The surface that the binder covers on this SnoaL-like domain-containing protein from Hyphomicrobiales is built mainly from helices and the loops beside them. One part is largely nonpolar, made of valine, leucine and proline side chains, and the neighbouring part is polar and rich in acidic groups. The binder is a helical miniprotein of 69 residues. All structures and binding outcomes described here are computed, not measured in a laboratory.

Target sequence: MDLPDIVNMYFDADSCNDTDALSETFAPDAVVEDEGARHQGVVAILRWWVAAKKAASYVAEPLESTVDGDKALVRAKVSGRFPGSPVTLTYSFTIKDGRIARLEIQ

Starting binder sequence: SKTVLERMGFTAEERRQIYTILIDHNREMIREARRALARAGGASARRIRADLRDLHRRLARNKRELAAV

This is the structural model for those sequences.
């Protein structure tokens, strides 16, 4: 699977529960949209990520990807402690200056 | 010297909040790893011990960074 370096770093940090590495993948003004909620800035994004890991203990496995310019779409199998697990979700990354500027999970 | 977060333009308040979140998460992961180690043997135990060393290093670094803010 041919992913931009920063997207690989995101999934590596996520799989290792490495919050330090995760925080460094985002632009300072980045946005994450997940489950109809918007998380603006790295502080809010970290709170979202920690809460999701604590609630669901999820593991996200990238299955396939499409890269188009500054955007990468990654379909990932997400397994964890939540109703309907496992589920395949689409991670839509927008990359700017080598950092994640936007992540939408659908 | 300036940290990565300072070079990226985070305010002192944002850096305090970030390091506090990192520290709290490091501590939680250490607690979980210790519980897992109590049940583990062999290769699993060796992997968990390595993870614990990394987590303690990260915790110590993040505490120093918070104190320097």
């Amino acid at each position: 699977m041919d992913l931009p370096d920063i997207v690989n770093m995101y999934f590596d940090a996520d799989s290792c529960n490495d919050t330090d590495a995760l925080s460094e993948t985002f632009a300072p003004d980045a946005v994450v949209e997940d489950e109809g909620a918007r998380h603006q800035g790295v502080v809010a994004i970290l709170r979202w990520w920690v809460a999701a890991k604590k609630a669901a203990s999820y593991v996200a496995e990238p299955l396939e990807s499409t890269v188009d310019g500054d955007k990468a779409l990654v379909r990932a199998k997400v397994s964890g402690r939540f109703p309907g697990s496992p589920v395949t979700l689409t991670y839509s990354f927008t990359i700017k200056d080598g950092r994640i500027a936007r992540l939408e999970i659908q | 010297s300036k940290t990565v977060l300072e070079r990226m333009g985070f305010t002192a308040e944002e850096r305090r909040q970030i390091y506090t979140i990192l520290i709290d998460h490091n501590r939680e992961m250490i607690r979980e790893a210790r519980r897992a180690l109590a049940r583990a043997g062999g290769a699993s135990a060796r992997r968990i011990r390595a993870d614990l060393r990394d987590l303690h290093r990260r915790l110590a670094r993040n505490k120093r960074e918070l104190a320097a803010v």

At the start, the binder's second helix lays Q17, I18 and I21 against the target helix bearing V42, V43, L46 and R47. Further along, binder L22, H25 and M29 cover target N17, T19, D20 and V50. Binder M8, in the first helix, and F10, in the following loop, meet target P28. From the third helix, binder R58 pairs with target D18, while binder R61 and N62 engage target D20.

The first mutant carries I21D in the binder's second helix, and the predicted verdict on binding is much worse. The isoleucine rests against target V43, L46 and R47, whereas the aspartate mutant cannot be placed reliably on the target. Burying a charge on this mostly nonpolar patch is probably costly, even with an arginine nearby.

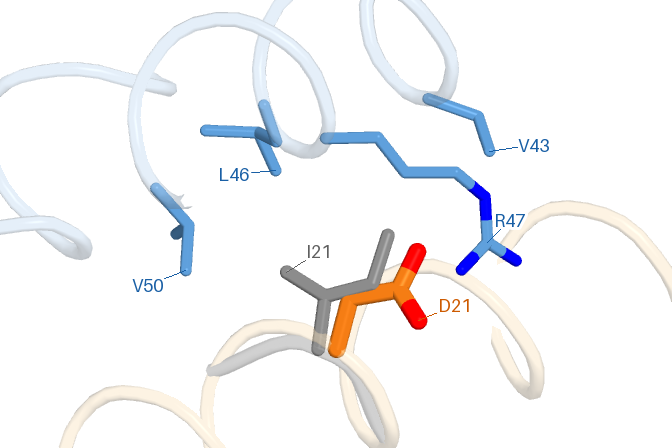
I21D laid onto the earlier design's pose, with the old side chain in gray, the new one in orange, and target V43, L46, R47 and V50 in blue. Throughout, dashed lines are the polar contacts of just the one model drawn; the text counts only contacts that most of the models share.

If I21W goes ahead instead, the starting design is expected to remain by far the better binder. Again no dependable binding arrangement emerges. Tryptophan keeps the position hydrophobic, so the likely trouble is its bulk and shape.

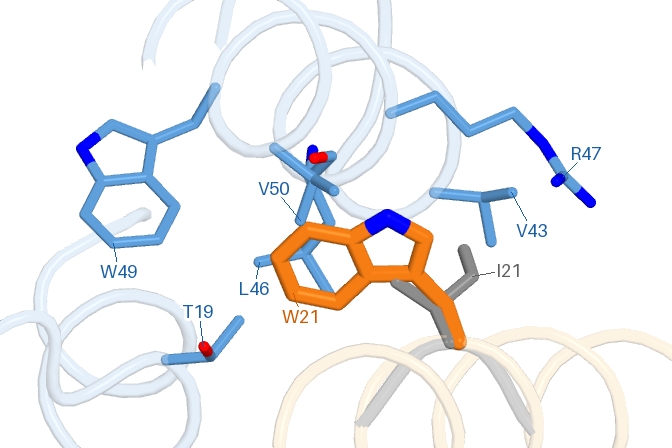
I21W laid onto the earlier design's pose, beside target T19, V43, L46, R47, W49 and V50.

In the F10W mutant, the modelled bond with the target is weaker than in the starting design. The phenylalanine in the binder's loop lies against target P28 and V42, and with tryptophan there the binder's placement becomes uncertain. The larger ring system may not fit the available space.

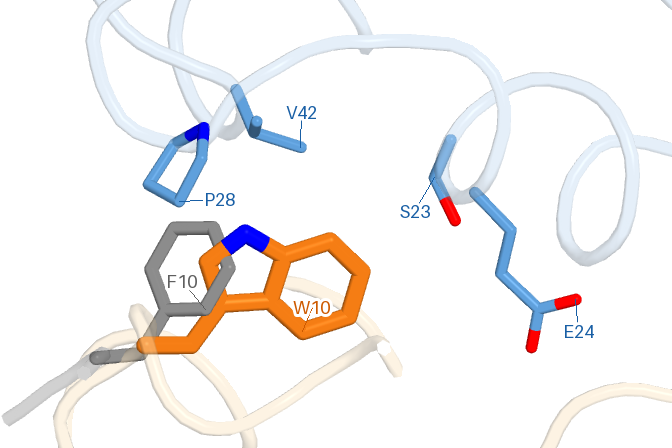
F10W with target S23, E24, P28 and V42.

For F10L, the computed verdict is improved binding. Leucine keeps the contact with target P28 and gives up the one with V42, while binder E14 gains a contact with target V43. Taken with the tryptophan result, this suggests that a smaller nonpolar side chain lets the loop and adjoining helix settle more comfortably. F10L is carried forward in the best design so far.

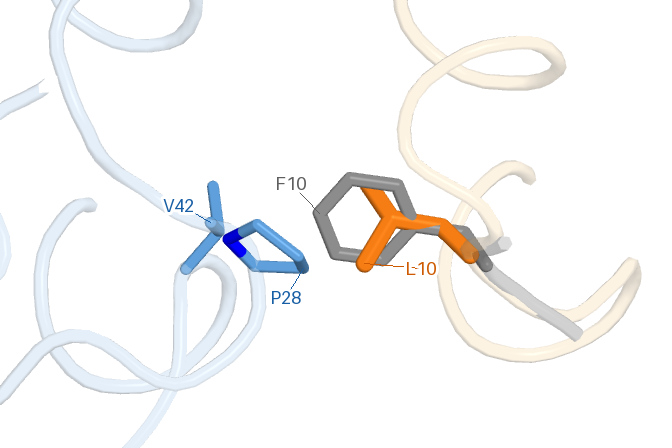
F10L beside target P28 and V42.

If V4K is made in the first helix, the mutant is predicted to roughly match the best design so far. Lysine leans on target E24 just as valine does, and forms no salt bridge despite the opposite charges. Valine stays.

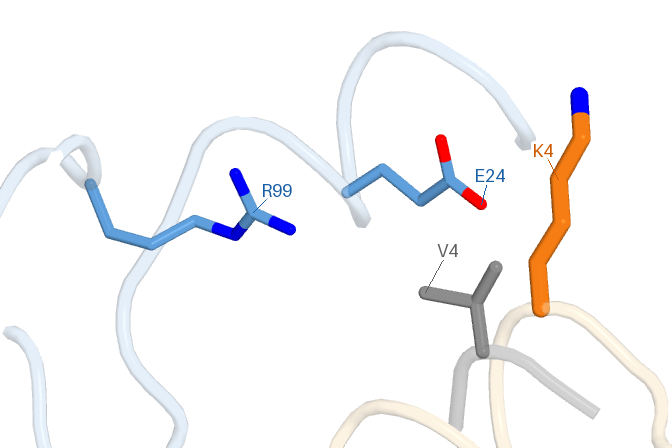
V4K with target E24 and R99.

In the V4N mutant, the bond with the target is computed to be about as strong as in the best design so far. Asparagine keeps the contact with target E24 and adds a hydrogen bond to it. That bond may merely replace those both groups would make with water, and the edit is not kept.

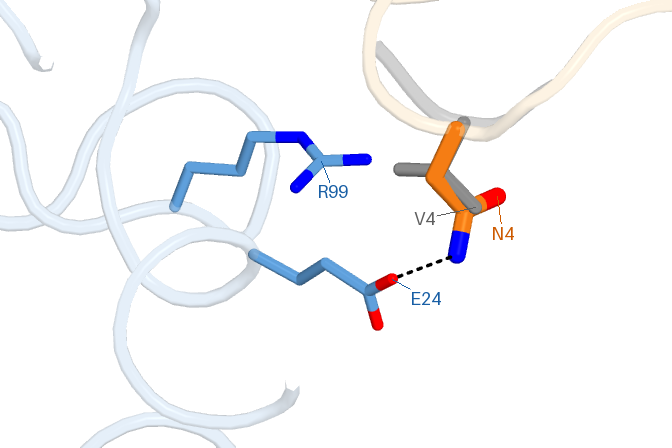
V4N near target E24 and R99.

The predicted verdict on Q17N, in the second helix, is worsened binding. The shorter amide still touches target V43, but target D20 loses both its contact with binder L22 and its hydrogen bond with binder N62. Removing one methylene may shift the binder enough to loosen another part of the interface.

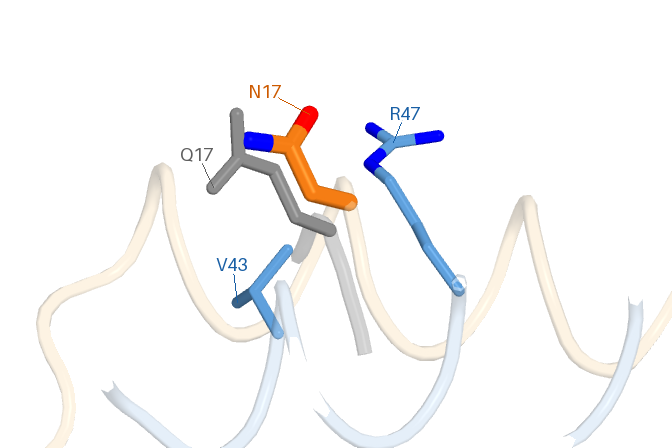
Q17N with target V43 and R47.

If I18L goes ahead one residue along, the best design so far is expected to remain the better binder. Leucine meets the same target residues as isoleucine, V42, V43 and L46. Around it, however, binder L10, E14 and I21 lose contact with target P28, V43 and L46, respectively. The two side chains differ only in branching, which appears to affect how their neighbours sit.

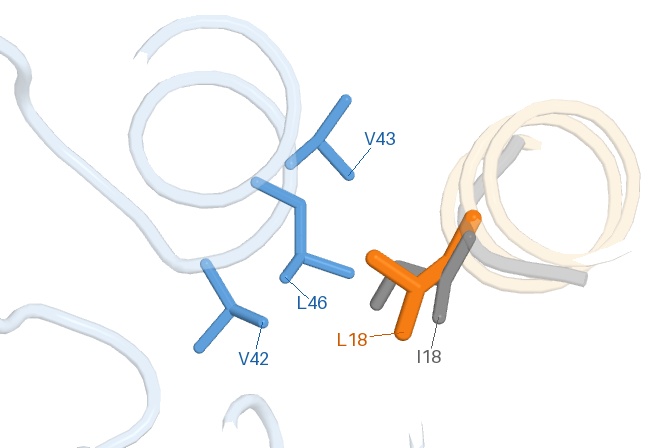
I18L beside target V42, V43 and L46.

In the M8G mutant, modelled binding is about as strong as in the best design so far. Methionine reaches from the first helix to target P28, which glycine only grazes. That contact seems to contribute little on balance, although methionine is retained.

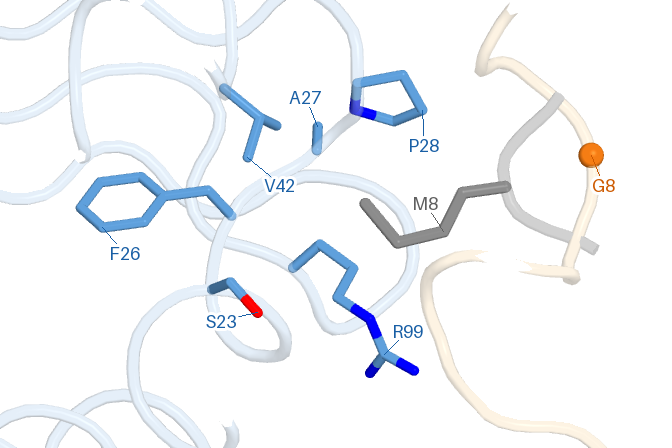
M8G with target S23, F26, A27, P28, V42 and R99.

For R58K, in the third helix, the computed verdict is poorer binding. Arginine lies against target D18 and forms a salt bridge with it, while lysine merely brushes target N17. Binder I21, L22 and H25 also lose contact with target L46, D20 and T19, respectively. Since the charge is unchanged, arginine's reach and broad guanidinium group are probably what matter here.

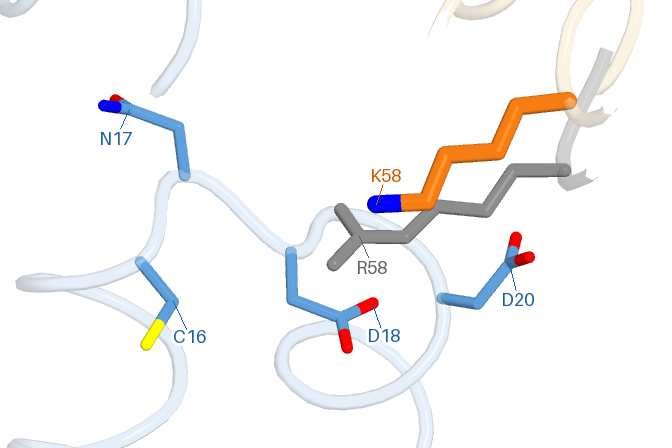
R58K with target C16, N17, D18 and D20.

If E14W is introduced early in the second helix, the best design so far is predicted to be much the better binder. Glutamate rests on target V43, and the tryptophan mutant finds no well-defined position on the target. A nonpolar partner does not guarantee room for a large ring, although the lost charge could also play a part.

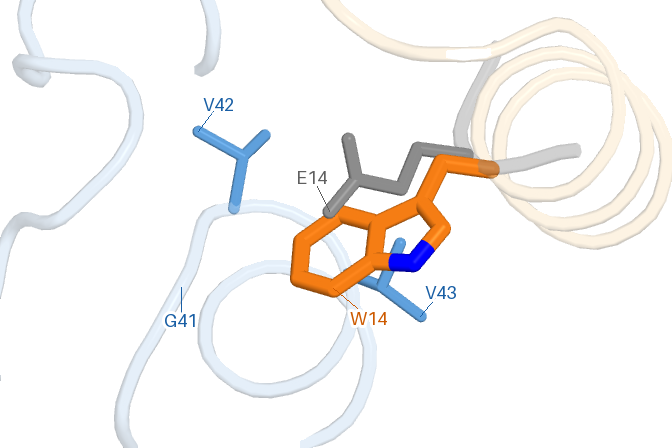
E14W near target G41, V42 and V43.

In the H25I mutant, the computed bond with the target is weaker than in the best design so far. Histidine, in the second helix, touches target T19, W49 and V50, and isoleucine keeps only T19 and V50. Binder L22 gains a contact with target L46, but binder E14, Q17 and I18 all part from target V43. Exchanging a flat ring for a branched chain may tilt the helix away at its other end.

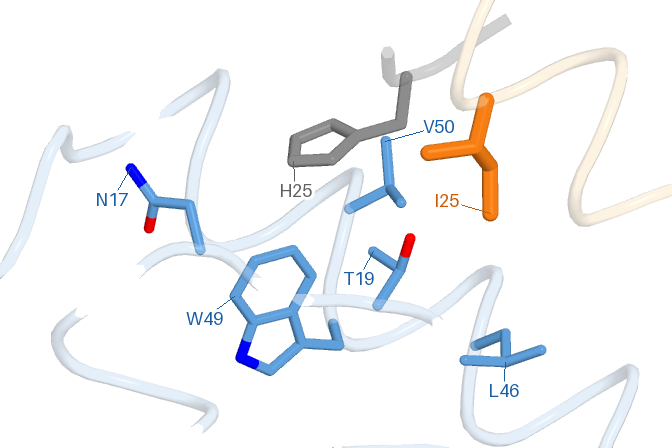
H25I with target N17, T19, L46, W49 and V50.

The modelled verdict on Y19W, also in the second helix, is worsened binding. Tyrosine has no lasting contact with the target, and tryptophan scarcely reaches target D20. Meanwhile, the salt bridge between binder R58 and target D18 disappears. That loss is a plausible cause, in keeping with the R58K result.

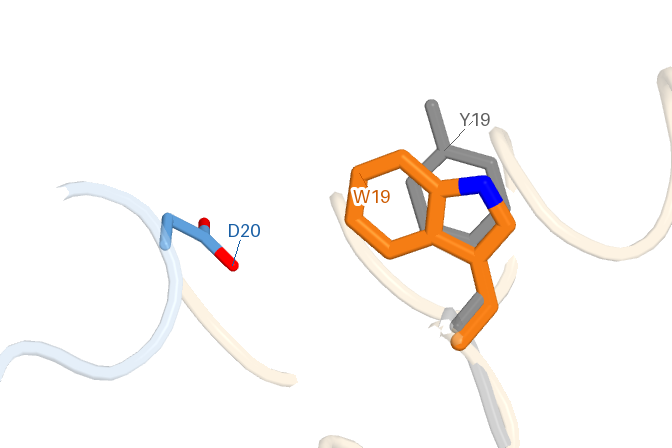
Y19W beside target D20.

If I21V goes ahead, the best design so far is expected to bind far better than the mutant. In that design the isoleucine sits against target L46 and R47, but with valine, just one carbon smaller, no reliable complex is predicted. Charged, larger and smaller replacements all fare badly here, which points to a close fit around isoleucine.

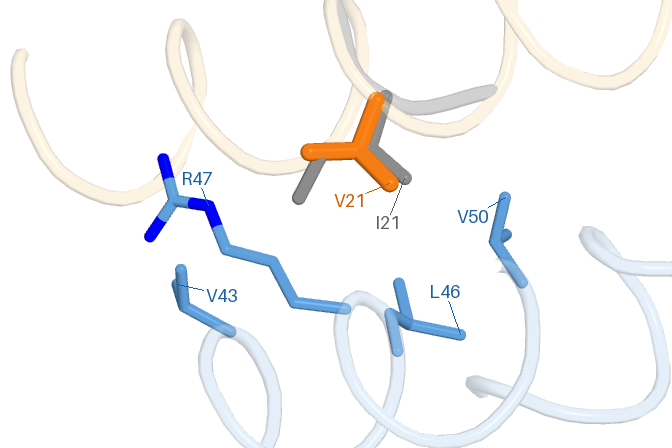
I21V laid onto the earlier design's pose, beside target V43, L46, R47 and V50.

In the V4R mutant, predicted binding is about as strong as in the best design so far. Arginine keeps the contact with target E24 and adds a salt bridge to it. Any benefit may be offset by the cost of ordering a long side chain, or by the positive charge of nearby target R99. The edit is set aside.

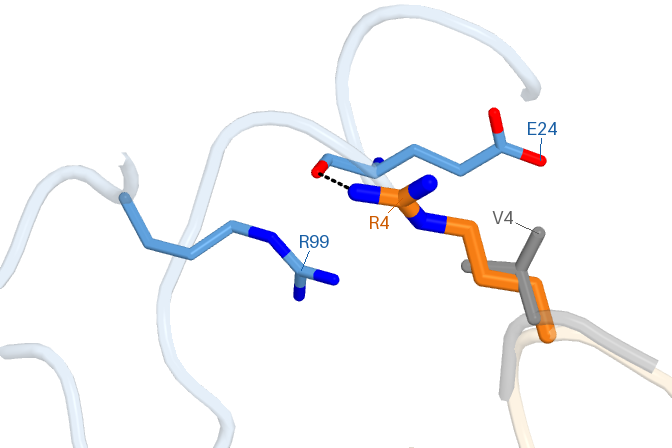
V4R with target E24 and R99.

For M29Q, further along the second helix, the computed verdict is steady binding. Methionine's packing against target N17 gives way to a hydrogen bond from glutamine to that residue's backbone. The exchange appears roughly even, and methionine stays.

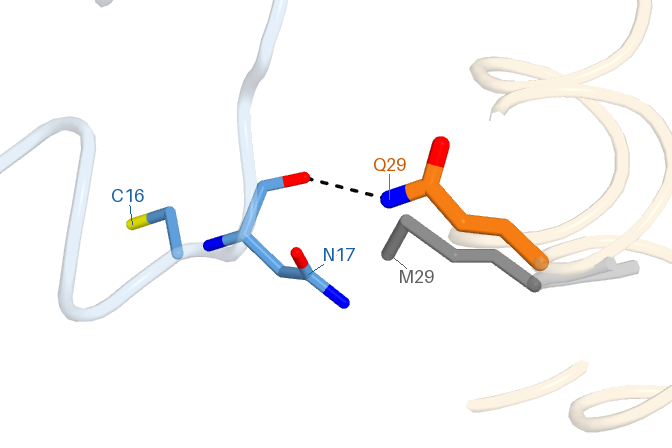
M29Q near target C16 and N17.

If V4E is made, the mutant is predicted to outperform the best design so far as a binder. Glutamate still rests against target E24 and now forms a salt bridge with target R99, while binder M8 leaves target P28. Valine, lysine, asparagine and arginine make no such link to R99, so the new ion pair is the likely source of the gain. V4E joins F10L in the best design so far.

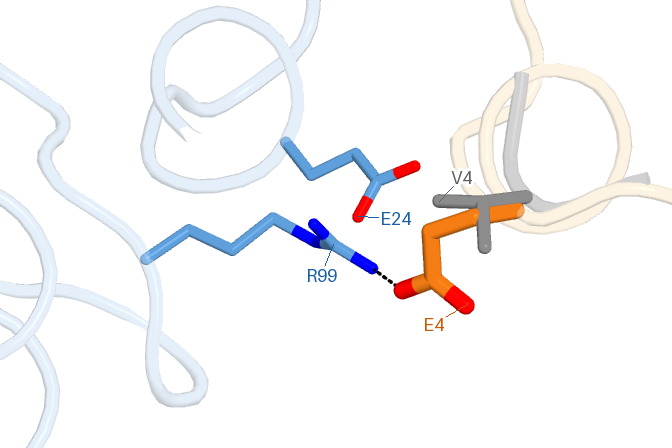
V4E with target E24 and R99.

In the E4Y mutant, the modelled bond with the target is weaker than in the best design so far. Tyrosine lies against target E24 and R99 and hydrogen-bonds to the backbone of target F26, but the salt bridge is gone. Binder M8 also trades a contact with target R99 for one with P28. The added contacts apparently do not repay the lost charge pairing, and glutamate is kept.

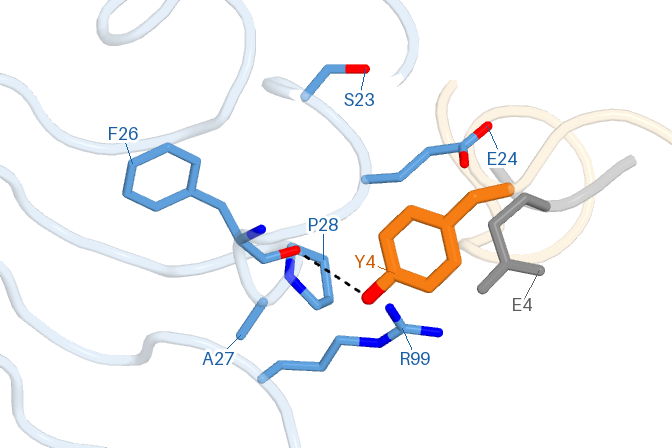
E4Y with target S23, E24, F26, A27, P28 and R99.

The predicted verdict on L22R, in the second helix, is greatly improved binding. Arginine preserves leucine's packing against target T19 and D20. It adds salt bridges to target D20 and E24, along with hydrogen bonds to target S23 and the backbone of D20. Elsewhere, binder M8 gains a contact with target E24 and binder L10 one with target V42, while binder I18 loses target L46. Arginine seems to suit this site because its hydrocarbon stem does leucine's work while its charged tip satisfies the acidic surroundings. The edit is kept.

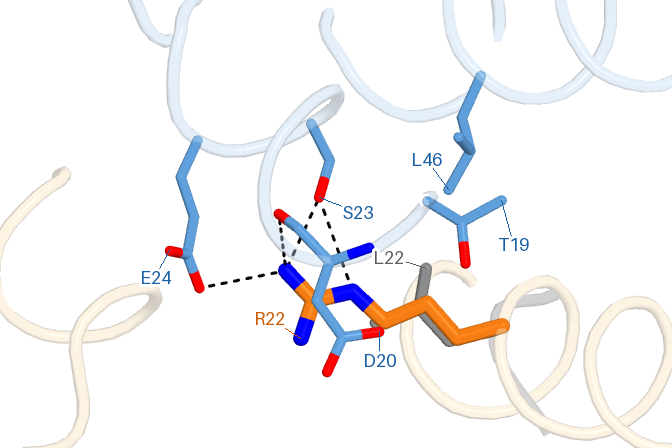
L22R with target T19, D20, S23, E24 and L46.

The best design overall is V4E + F10L + L22R. It is predicted to bind far better than the starting design, and its interface is modelled with confidence.

Final binder sequence: SKTELERMGLTAEERRQIYTIRIDHNREMIREARRALARAGGASARRIRADLRDLHRRLARNKRELAAV

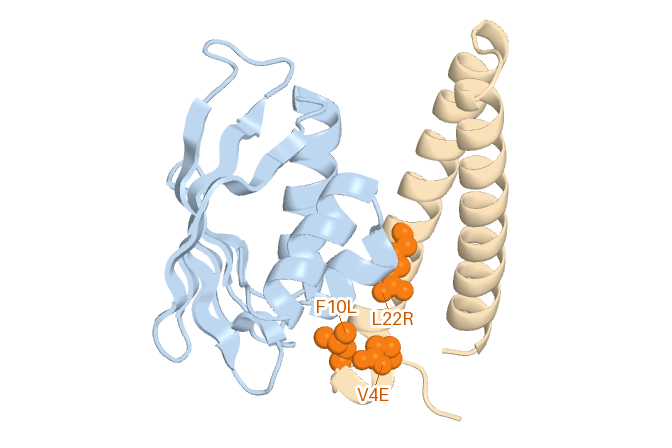
The whole final complex, with the target in pale blue, the binder in pale orange, and the side chains changed by V4E + F10L + L22R as orange spheres.

On the nonpolar part of this target, the predictions favor a closely fitted second helix. Binder position 21 is especially demanding, calling for isoleucine against target L46 and R47. Isoleucine is preferred to leucine at binder position 18, over target V42 and V43, and binder E14, Q17 and H25 each do better than the replacement tried. In the loop, binder position 10 does better with leucine than with either aromatic residue beside target P28.

On the polar part, the predictions favor charges that reach particular partners: arginine at binder position 22 for target D20, S23 and E24, arginine at binder position 58 for target D18, and glutamate at binder position 4 for target R99. Binder R61 and N62 also hold target D20, although no mutant tests them directly. Binder positions 8 and 29 appear more forgiving, on the evidence of one edit each.

The predictions argue against tryptophan at binder positions 10, 14, 19 and 21, and against aspartate at position 21. They also caution against treating conservative exchanges as harmless, since I21V, I18L, Q17N and R58K all weaken computed binding. An extra hydrogen bond or salt bridge is not always a gain, and the favored ones come from side chains that keep the existing packing while complementing the charges around them.